Target, a GP-PDE domain-containing protein from Actinomycetota: MKTTGYLDTHPGTRPRIFAHRGLTFQGDKSVADENTLQSFELALAAGADYLESDIQVTRDKVPVLFHDGDLTRLVGKKTKVSDLTLAQIKQIELPHLGKIPTLEQALIAFPEAKFNLDLKTPQAETVGIQTILKLNDENRVLVSSFSEASRKRALAISPTPLATSAGSSKVLLSYLLARAGMEKSLAKQLVGIDALQIPIRLYGIDFTHPKFLEQVLPLGVEVHFWTINDPETMLELFALGAHGIVTDRTDLAVKTFS

Starting nanobody: EVQLVESGGGLVQPGGSLRLSCAASGRTDEIYAMAWFRQAPGQEREFVAGIFVDVGFTLYADSVRGRFTNSRDNSKNTLYLQMNSLRAEDTAVYYCAAMLRGPRGKLIDPNGYDYWGQGTLVTVSS

Co-folded model of the target and the binder:
């Protein structure tokens, strides 16, 4: 089994802290834009173990870090990211005067940081992975996708292993197998999966259910919960055996587990 | 070709301030990132501050964060480094460097930079 080293270091006394789109808060005040170089620097300075971000692709095929498919939520324009060139993307100012970075810029700017990267479009499977390979950053990147098909296609592009988390269909099937006590089938289902990155609840399913966790945790697959901003909930999930927390509040997470 | 010319070095007392300038000329539209590095005698070049020209965010070395401010005047293709609260350990030759598009290394890695200025000496001494 080849490992990338992505999850090799564990804090021991706290869960892994994944900064959801970086950190945009200083105290209770929003001071930075999500998915920007500034938000990543703030997260690392606050003590994040990992940076979580999202890959969209420009019209001219450049992977950029942006969550939504269009500019409505952050800029007030219905324009799709895929309809803009990089040059046009660079003209956009986000609400805190931030700029949308490219994946390349983030990887170059933070060479010691570990990234958790979600593929938001089919084009991100190709150009996103190619950027990681060009920079030789495979050992510090986890790749995720909602779609198992998209995840598998992206991983197949890389000649070397990339850390990965299960897509939605695999998460749901794993839950069912775990609840049914089907230990061998569950282990098979999770071959090649480094983590389940899951909400507490989805479609009436409770991923903190004891039968689910007691079946998954012994398999050596990590469990990371998203998006957890409440310190008491962070403590509860860690006590249940969660290995990681994806949070908008790295600052609160670090303080909670200090 | 890109040419980089630093200026503004000099002698200053601890706690003092200096402002360095780096004027870029030539094919400046090909510049992807600019950075300041410094080299004390007998030491390797050390990253100080760097900026992607199209993003405007400066990454600072921990040793200078909060004391140094990097800025760029796009109309003059000039990079500035305002150095405040200077300490003896800031004594070094300061180099301006430019990275062209198609980067070959990380922002903090001097080997990733394509063009270098001549350097300007900063001495912090009582």
């Amino acid at each position: 089994m080849k490992t990338t080293g992505y999850l090799d270091t564990h804090p021991g006394t706290r869960p892994r802290i994944f900064a959801h789109r970086g950190l945009t808060f200083q105290g209770d005040k929003s001071v930075a834009d999500e998915n920007t170089l500034q938000s990543f620097e703030l997260a690392l300075a606050a003590g994040a173990d990992y940076l979580e971000s999202d890959i969209q692709v420009t019209r001219d095929k450049v992977p950029v870090l942006f969550h939504d498919g269009d500019l409505t939520r952050l800029v007030g324009k219905k324009t799709k990211v895929s309809d803009l060139t990089l040059a046009q993307i660079k003209q956009i100012e986000l609400p805190h005067l931030g700029k949308i970075p490219t994946l390349e810029q983030a990887l170059i700017a933070f060479p010691e940081a570990k990234f958790n990267l979600d593929l938001k479009t089919p084009q991100a499977e190709t150009v996103g992975i190619q950027t990681i390979l060009k920079l030789n950053d495979e050992n510090r990147v986890l790749v995720s996708s909602f779609s198992e098909a998209s995840r598998k296609r992206a991983l197949a592009i890389s000649p070397t292993p990339l850390a990965t988390s299960a897509g939605s269909s695999k998460v749901l099937l794993s839950y069912l197998l775990a609840r049914a006590g089907m230990e061998k089938s569950l282990a098979k289902q999770l071959v090649g999966i480094d983590a389940l990155q899951i909400p507490i609840r989805l479609y009436g399913i409770d991923f903190t259910h004891p039968k689910f966790l007691e079946q998954v945790l012994p398999l050596g697959v990590e469990v990371h919960f998203w998006t957890i901003n409440d310190p008491e909930t962070m403590l509860e999930l860690f006590a249940l055996g969660a290995h990681g927390i994806v949070t908008d509040r790295t600052d609160l997470a670090v303080k909670t587990f200090s | 070709e890109v040419q980089l010319v630093e200026s503004g070095g000099g002698l200053v007392q601890p706690g003092g301030s200096l402002r360095l300038s780096c004027a870029a000329s030539g094919r400046t539209d090909e510049i992807y990132a600019m950075a300041w590095f410094r080299q004390a005698p007998g030491q390797e070049r050390e990253f100080v501050a760097g900026i992607f020209v199209d993003v405007g965010f400066t990454l600072y070395a921990d040793s200078v964060r909060g004391r140094f401010t990097n800025s760029r005047d796009n109309s003059k293709n000039t990079l500035y480094l305002q150095m405040n609260s200077l300490r003896a350990e800031d004594t070094a030759v300061y180099y301006c460097a430019a990275m062209l598009r198609g980067p070959r290394g990380k922002l903090i890695d001097p080997n990733g930079y394509d063009y270098w200025g001549q350097g300007t000496l900063v001495t912090v001494s009582s």

The target site combines nonpolar residues (Leu37, Ile108, Ala109, Pro111) with charged ones (Glu41, Lys90, Glu104, Lys134, Asp137). Numbering is sequential along each chain, without an antibody scheme. All structures and binding effects are computed, not measured. Replacements are in the binder, and the baseline is the best design so far.

## Variant 1

Does F52Y+L59Q+L107F hold the target more firmly than the starting design?

Prediction: No, far less firmly, with no reliable pose. In the baseline, CDR2's Phe52 rests against target Leu37, Gln105, Ile108 and Ala109, while binder Leu59 and Leu107 also meet Ala109. Added polarity or bulk may disturb this largely nonpolar patch.

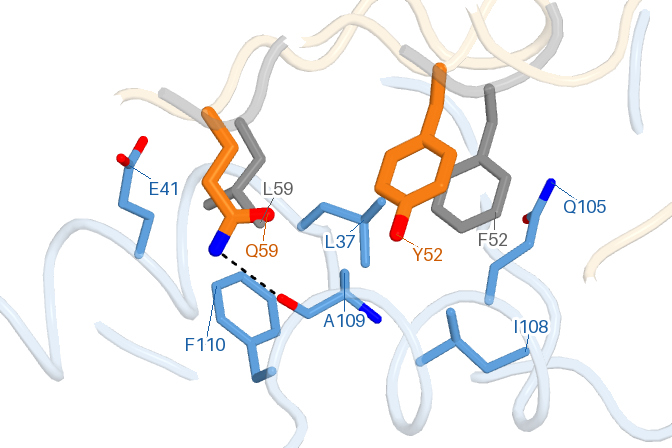
F52Y and L59Q near target Leu37, Ile108 and Ala109, with old side chains gray, new ones orange and target residues blue. In every panel, a dashed line is a polar contact in that particular model; a bond that most other predictions lack is treated as absent in the text.

## Variant 2

What's the verdict on D54G+P103L+I108P?

Prediction: Unfavorable, with much weaker binding and an uncertain pose. Glycine cannot reproduce Asp54's hydrogen bond to target Gln105. Moving a proline may also reshape CDR3, where Pro103 meets target Glu104 and Ile108.

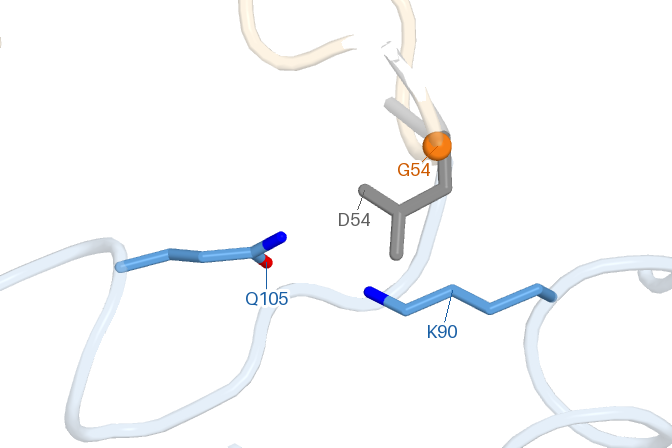
D54G overlaid on the baseline pose, near target Lys90 and Gln105.

## Variant 3

With V55D+G102N+I108T, would binding suffer?

Prediction: No, it would improve. Val55 only grazes the target, whereas Asp55 lies against target Lys99 and takes over the Gln105 hydrogen bond from binder Asp54, which now pairs with target Lys90. Asn102 adds a hydrogen bond to target Lys134. These polar gains plausibly outweigh Thr108's looser contact with target Pro111. This becomes the baseline.

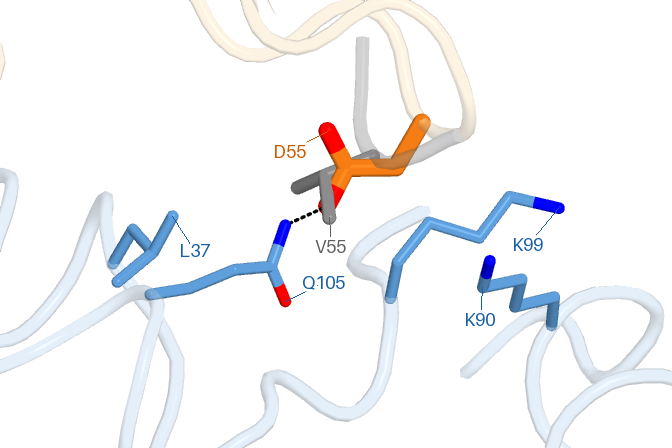
V55D near target Lys90, Lys99 and Gln105.

## Variant 4

Should I expect D54E+F57L+L59W to boost binding?

Prediction: No, expect a steep decline, with no dependable pose. Baseline Phe57 spans target Leu37, Gln38, Glu41 and Phe110, which leucine may cover poorly. Tryptophan could crowd that area, and a longer acid could misplace the salt bridge to target Lys90.

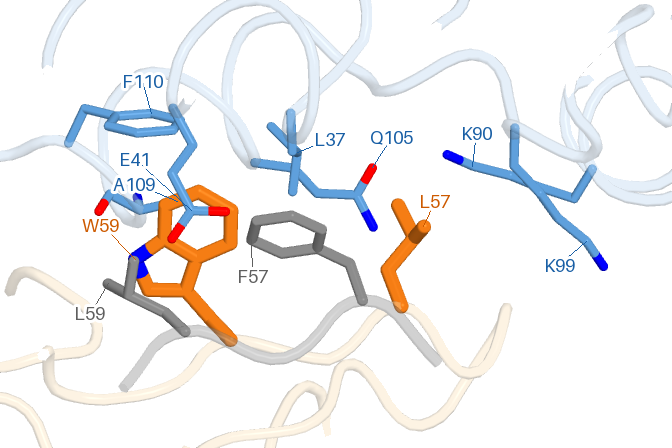
F57L and L59W near target Leu37, Glu41 and Phe110.

## Variant 5

Does Y32L+P103T+K106R grip more firmly than the baseline?

Prediction: No, less firmly. Leu32 in CDR1 lacks tyrosine's hydrogen bond to target Glu104, Thr103 sits more loosely than proline, and Asn102 loses its bond to target Lys134. Arg106 preserves the salt bridge to target Asp137 but gives up packing against target Leu107 and Ile108.

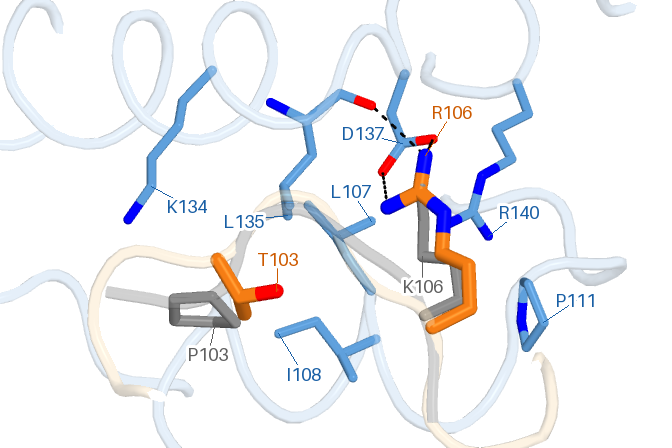
K106R and P103T near target Ile108, Lys134 and Asp137.

## Variant 6

How does D55G+N102D+K106L fare?

Prediction: Unfavorably, with far weaker binding and no settled pose. Baseline Lys106 pairs with target Asp137 and hydrogen-bonds to the backbone of target Leu135; a leucine side chain can do neither. Glycine also removes the group that bonds to target Gln105.

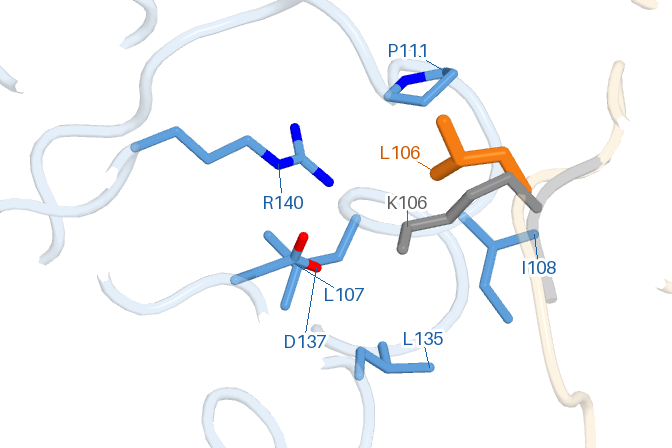
K106L overlaid on the baseline pose, near target Leu135 and Asp137.

## Variant 7

Would D54H+F57L+K106N hurt binding?

Prediction: Yes, severely, and the pose is uncertain. The binder gives up the charges that pair with target Lys90 and Asp137, along with Phe57's ring. Asparagine is polar, but probably too short to stand in for lysine.

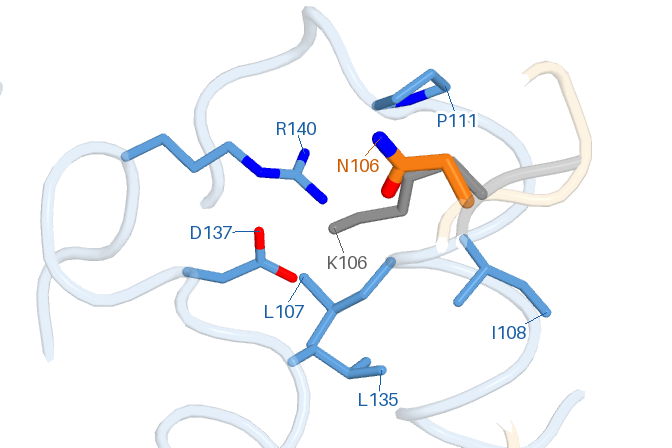
K106N near target Pro111, Leu135 and Asp137.

## Variant 8

Is a boost likely from R101D+P103S+K106I?

Prediction: No, expect a large drop, without a trustworthy pose. Replacing Arg101 could relieve repulsion from target Lys90, but any benefit seems outweighed by losing Pro103's packing and Lys106's salt bridge.

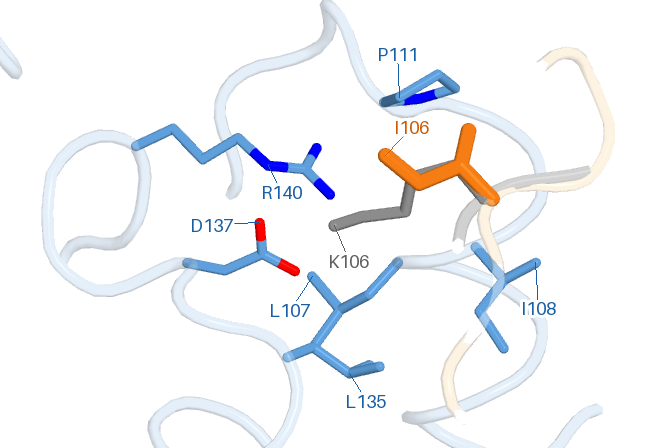
K106I overlaid on the baseline pose, near target Ile108 and Asp137.

## Variant 9

Does L100G+D109R+N111S leave the target more firmly bound?

Prediction: Yes, more firmly. Asp109 has no lasting contact, whereas Arg109 lies against target Pro111 and forms a salt bridge with Glu112. Binder positions 100 and 111 stay out of steady contact but may influence CDR3's shape: Met99 now meets target Ile108, and Pro103's backbone bonds to target Lys134. Charge pairing is a plausible contributor, though not tested alone. This becomes the baseline.

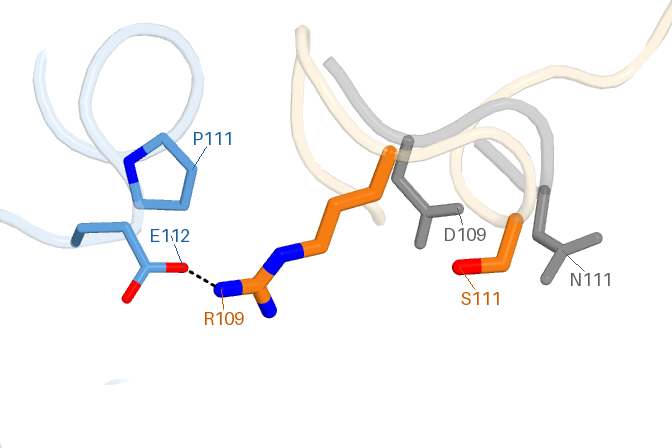
D109R and N111S near target Pro111 and Glu112.

## Variant 10

What's the verdict on F52R+D55N+F57D?

Prediction: Unfavorable, with much weaker binding and no clear pose. Both rings that cover target Leu37 become charged groups, which are costly to bury. Asn55 also removes a negative charge beside target Lys99.

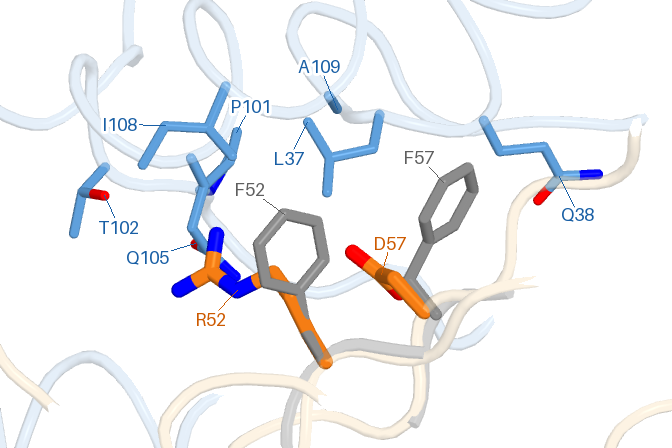
F52R and F57D overlaid on the baseline pose, near target Leu37, Gln38 and Ile108.

## Variant 11

If D54E+G105S+L107I were made, would binding suffer?

Prediction: Yes, greatly. Glu54 loses the salt bridge to target Lys90, although Asp55 picks one up. Ser105 remains peripheral, and Ile107 keeps leucine's packing and backbone bond to target Ile108. Binder Met99 loses its contact there, but these modest shifts do not explain so large a decline.

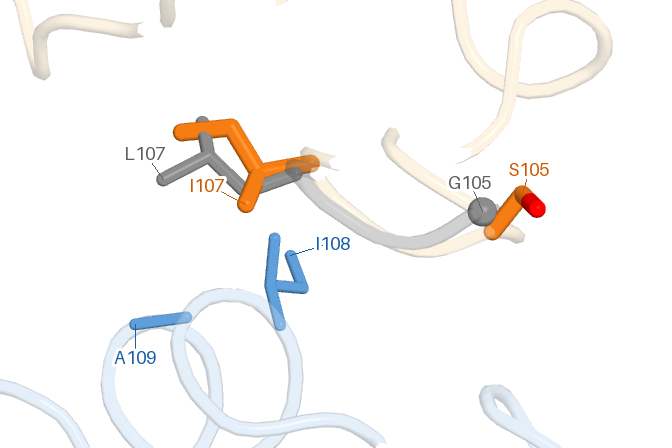
L107I and G105S near target Ile108 and Ala109.

## Variant 12

Should I expect Y32S+L59E+T108S to help?

Prediction: No, expect a sharp decline, with the pose in doubt. Serine is probably too short to match Tyr32's reach to target Glu104 and Ile108. Glu59 puts an acid where leucine meets target Glu41, inviting repulsion.

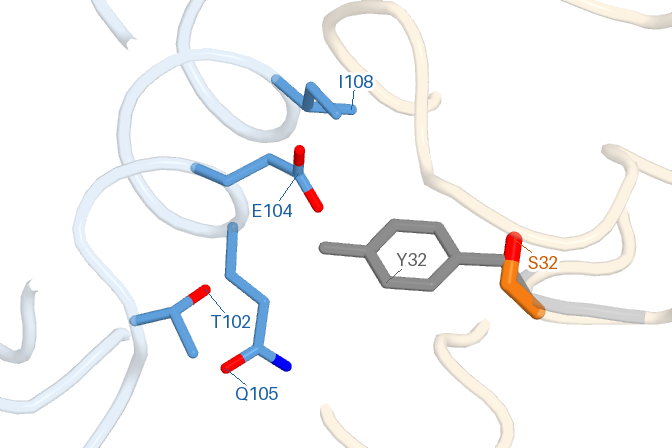
Y32S overlaid on the baseline pose, near target Glu104 and Ile108.

## Variant 13

Does D55Q+P103D+R104E bind more firmly than the baseline?

Prediction: No, far less firmly, and no reliable pose emerges. Asp103 brings negative charge to proline's place beside target Glu104 and Ile108. Gln55 removes the charge near target Lys99. Glu104 in the binder might suit target Lys134, which Arg104 touches, but any gain is hidden.

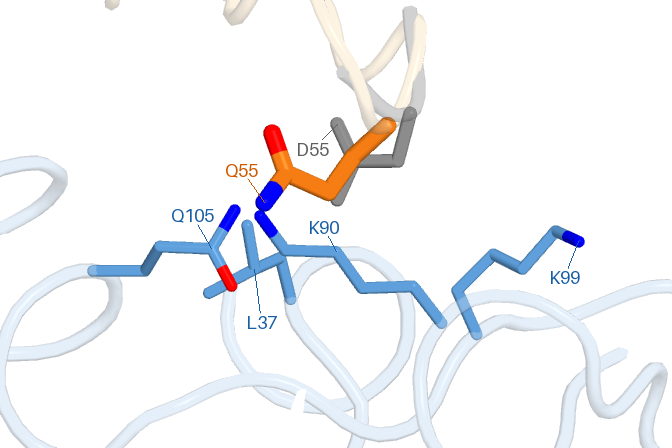
D55Q overlaid on the baseline pose, near target Lys99 and Gln105.

## Variant 14

How does P103T+T108N+R109D fare?

Prediction: Unfavorably, with much weaker binding. Thr103 loses proline's packing and backbone bond, Asp109 cannot pair with target Glu112, and Asn108 only brushes the surface. Tyr32 also loses its bond to target Glu104, suggesting that the disruption spreads beyond CDR3.

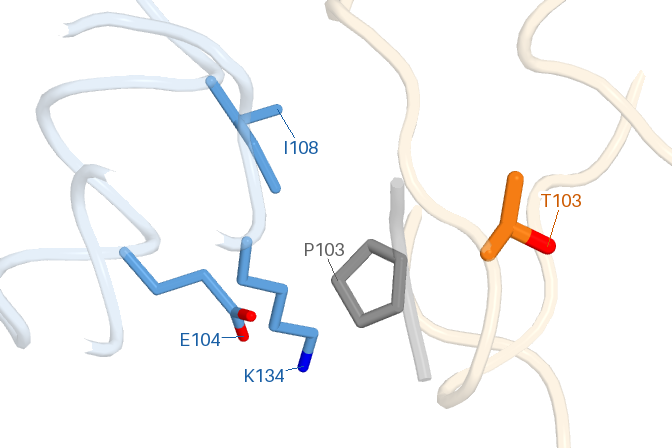
P103T near target Glu104, Ile108 and Lys134.

## What the target wants

Variant 9 is best overall, carrying V55D+L100G+G102N+I108T+D109R+N111S, with a confident modelled interface and much stronger predicted binding than the start.

Final sequence: EVQLVESGGGLVQPGGSLRLSCAASGRTDEIYAMAWFRQAPGQEREFVAGIFVDDGFTLYADSVRGRFTNSRDNSKNTLYLQMNSLRAEDTAVYYCAAMGRNPRGKLTRPSGYDYWGQGTLVTVSS

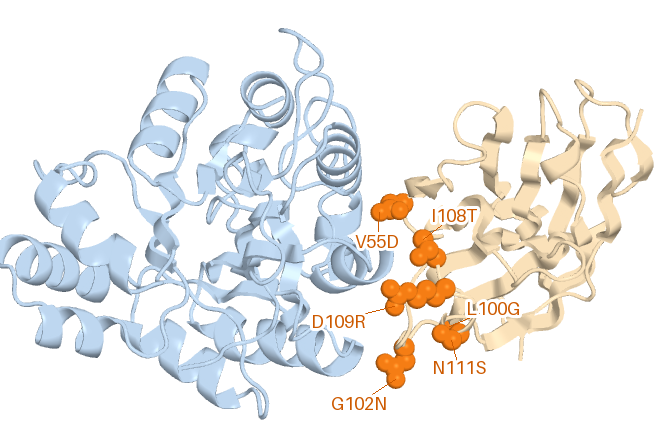
The final complex, with target pale blue, binder pale orange and side chains that differ from the start as orange spheres.

Replacements come in groups, so individual preferences are inferences. The predictions favor a nonpolar core: binder Phe52 and Phe57 over target Leu37, with binder Pro103 and Leu107 against target Ile108.

Around that core, they favor matched charges: binder Asp54 and Asp55 toward target Lys90 and Lys99, and binder Arg65, Lys106 and Arg109 toward target Glu41, Asp137 and Glu112, respectively. Binder Tyr32 and Asn102 supply hydrogen bonds to target Glu104 and Lys134.

Avoid charging or shrinking the aromatic core, replacing Pro103, neutralizing Lys106, or placing acids beside the target's glutamates. Even conservative replacements, when combined, can sharply weaken predicted binding.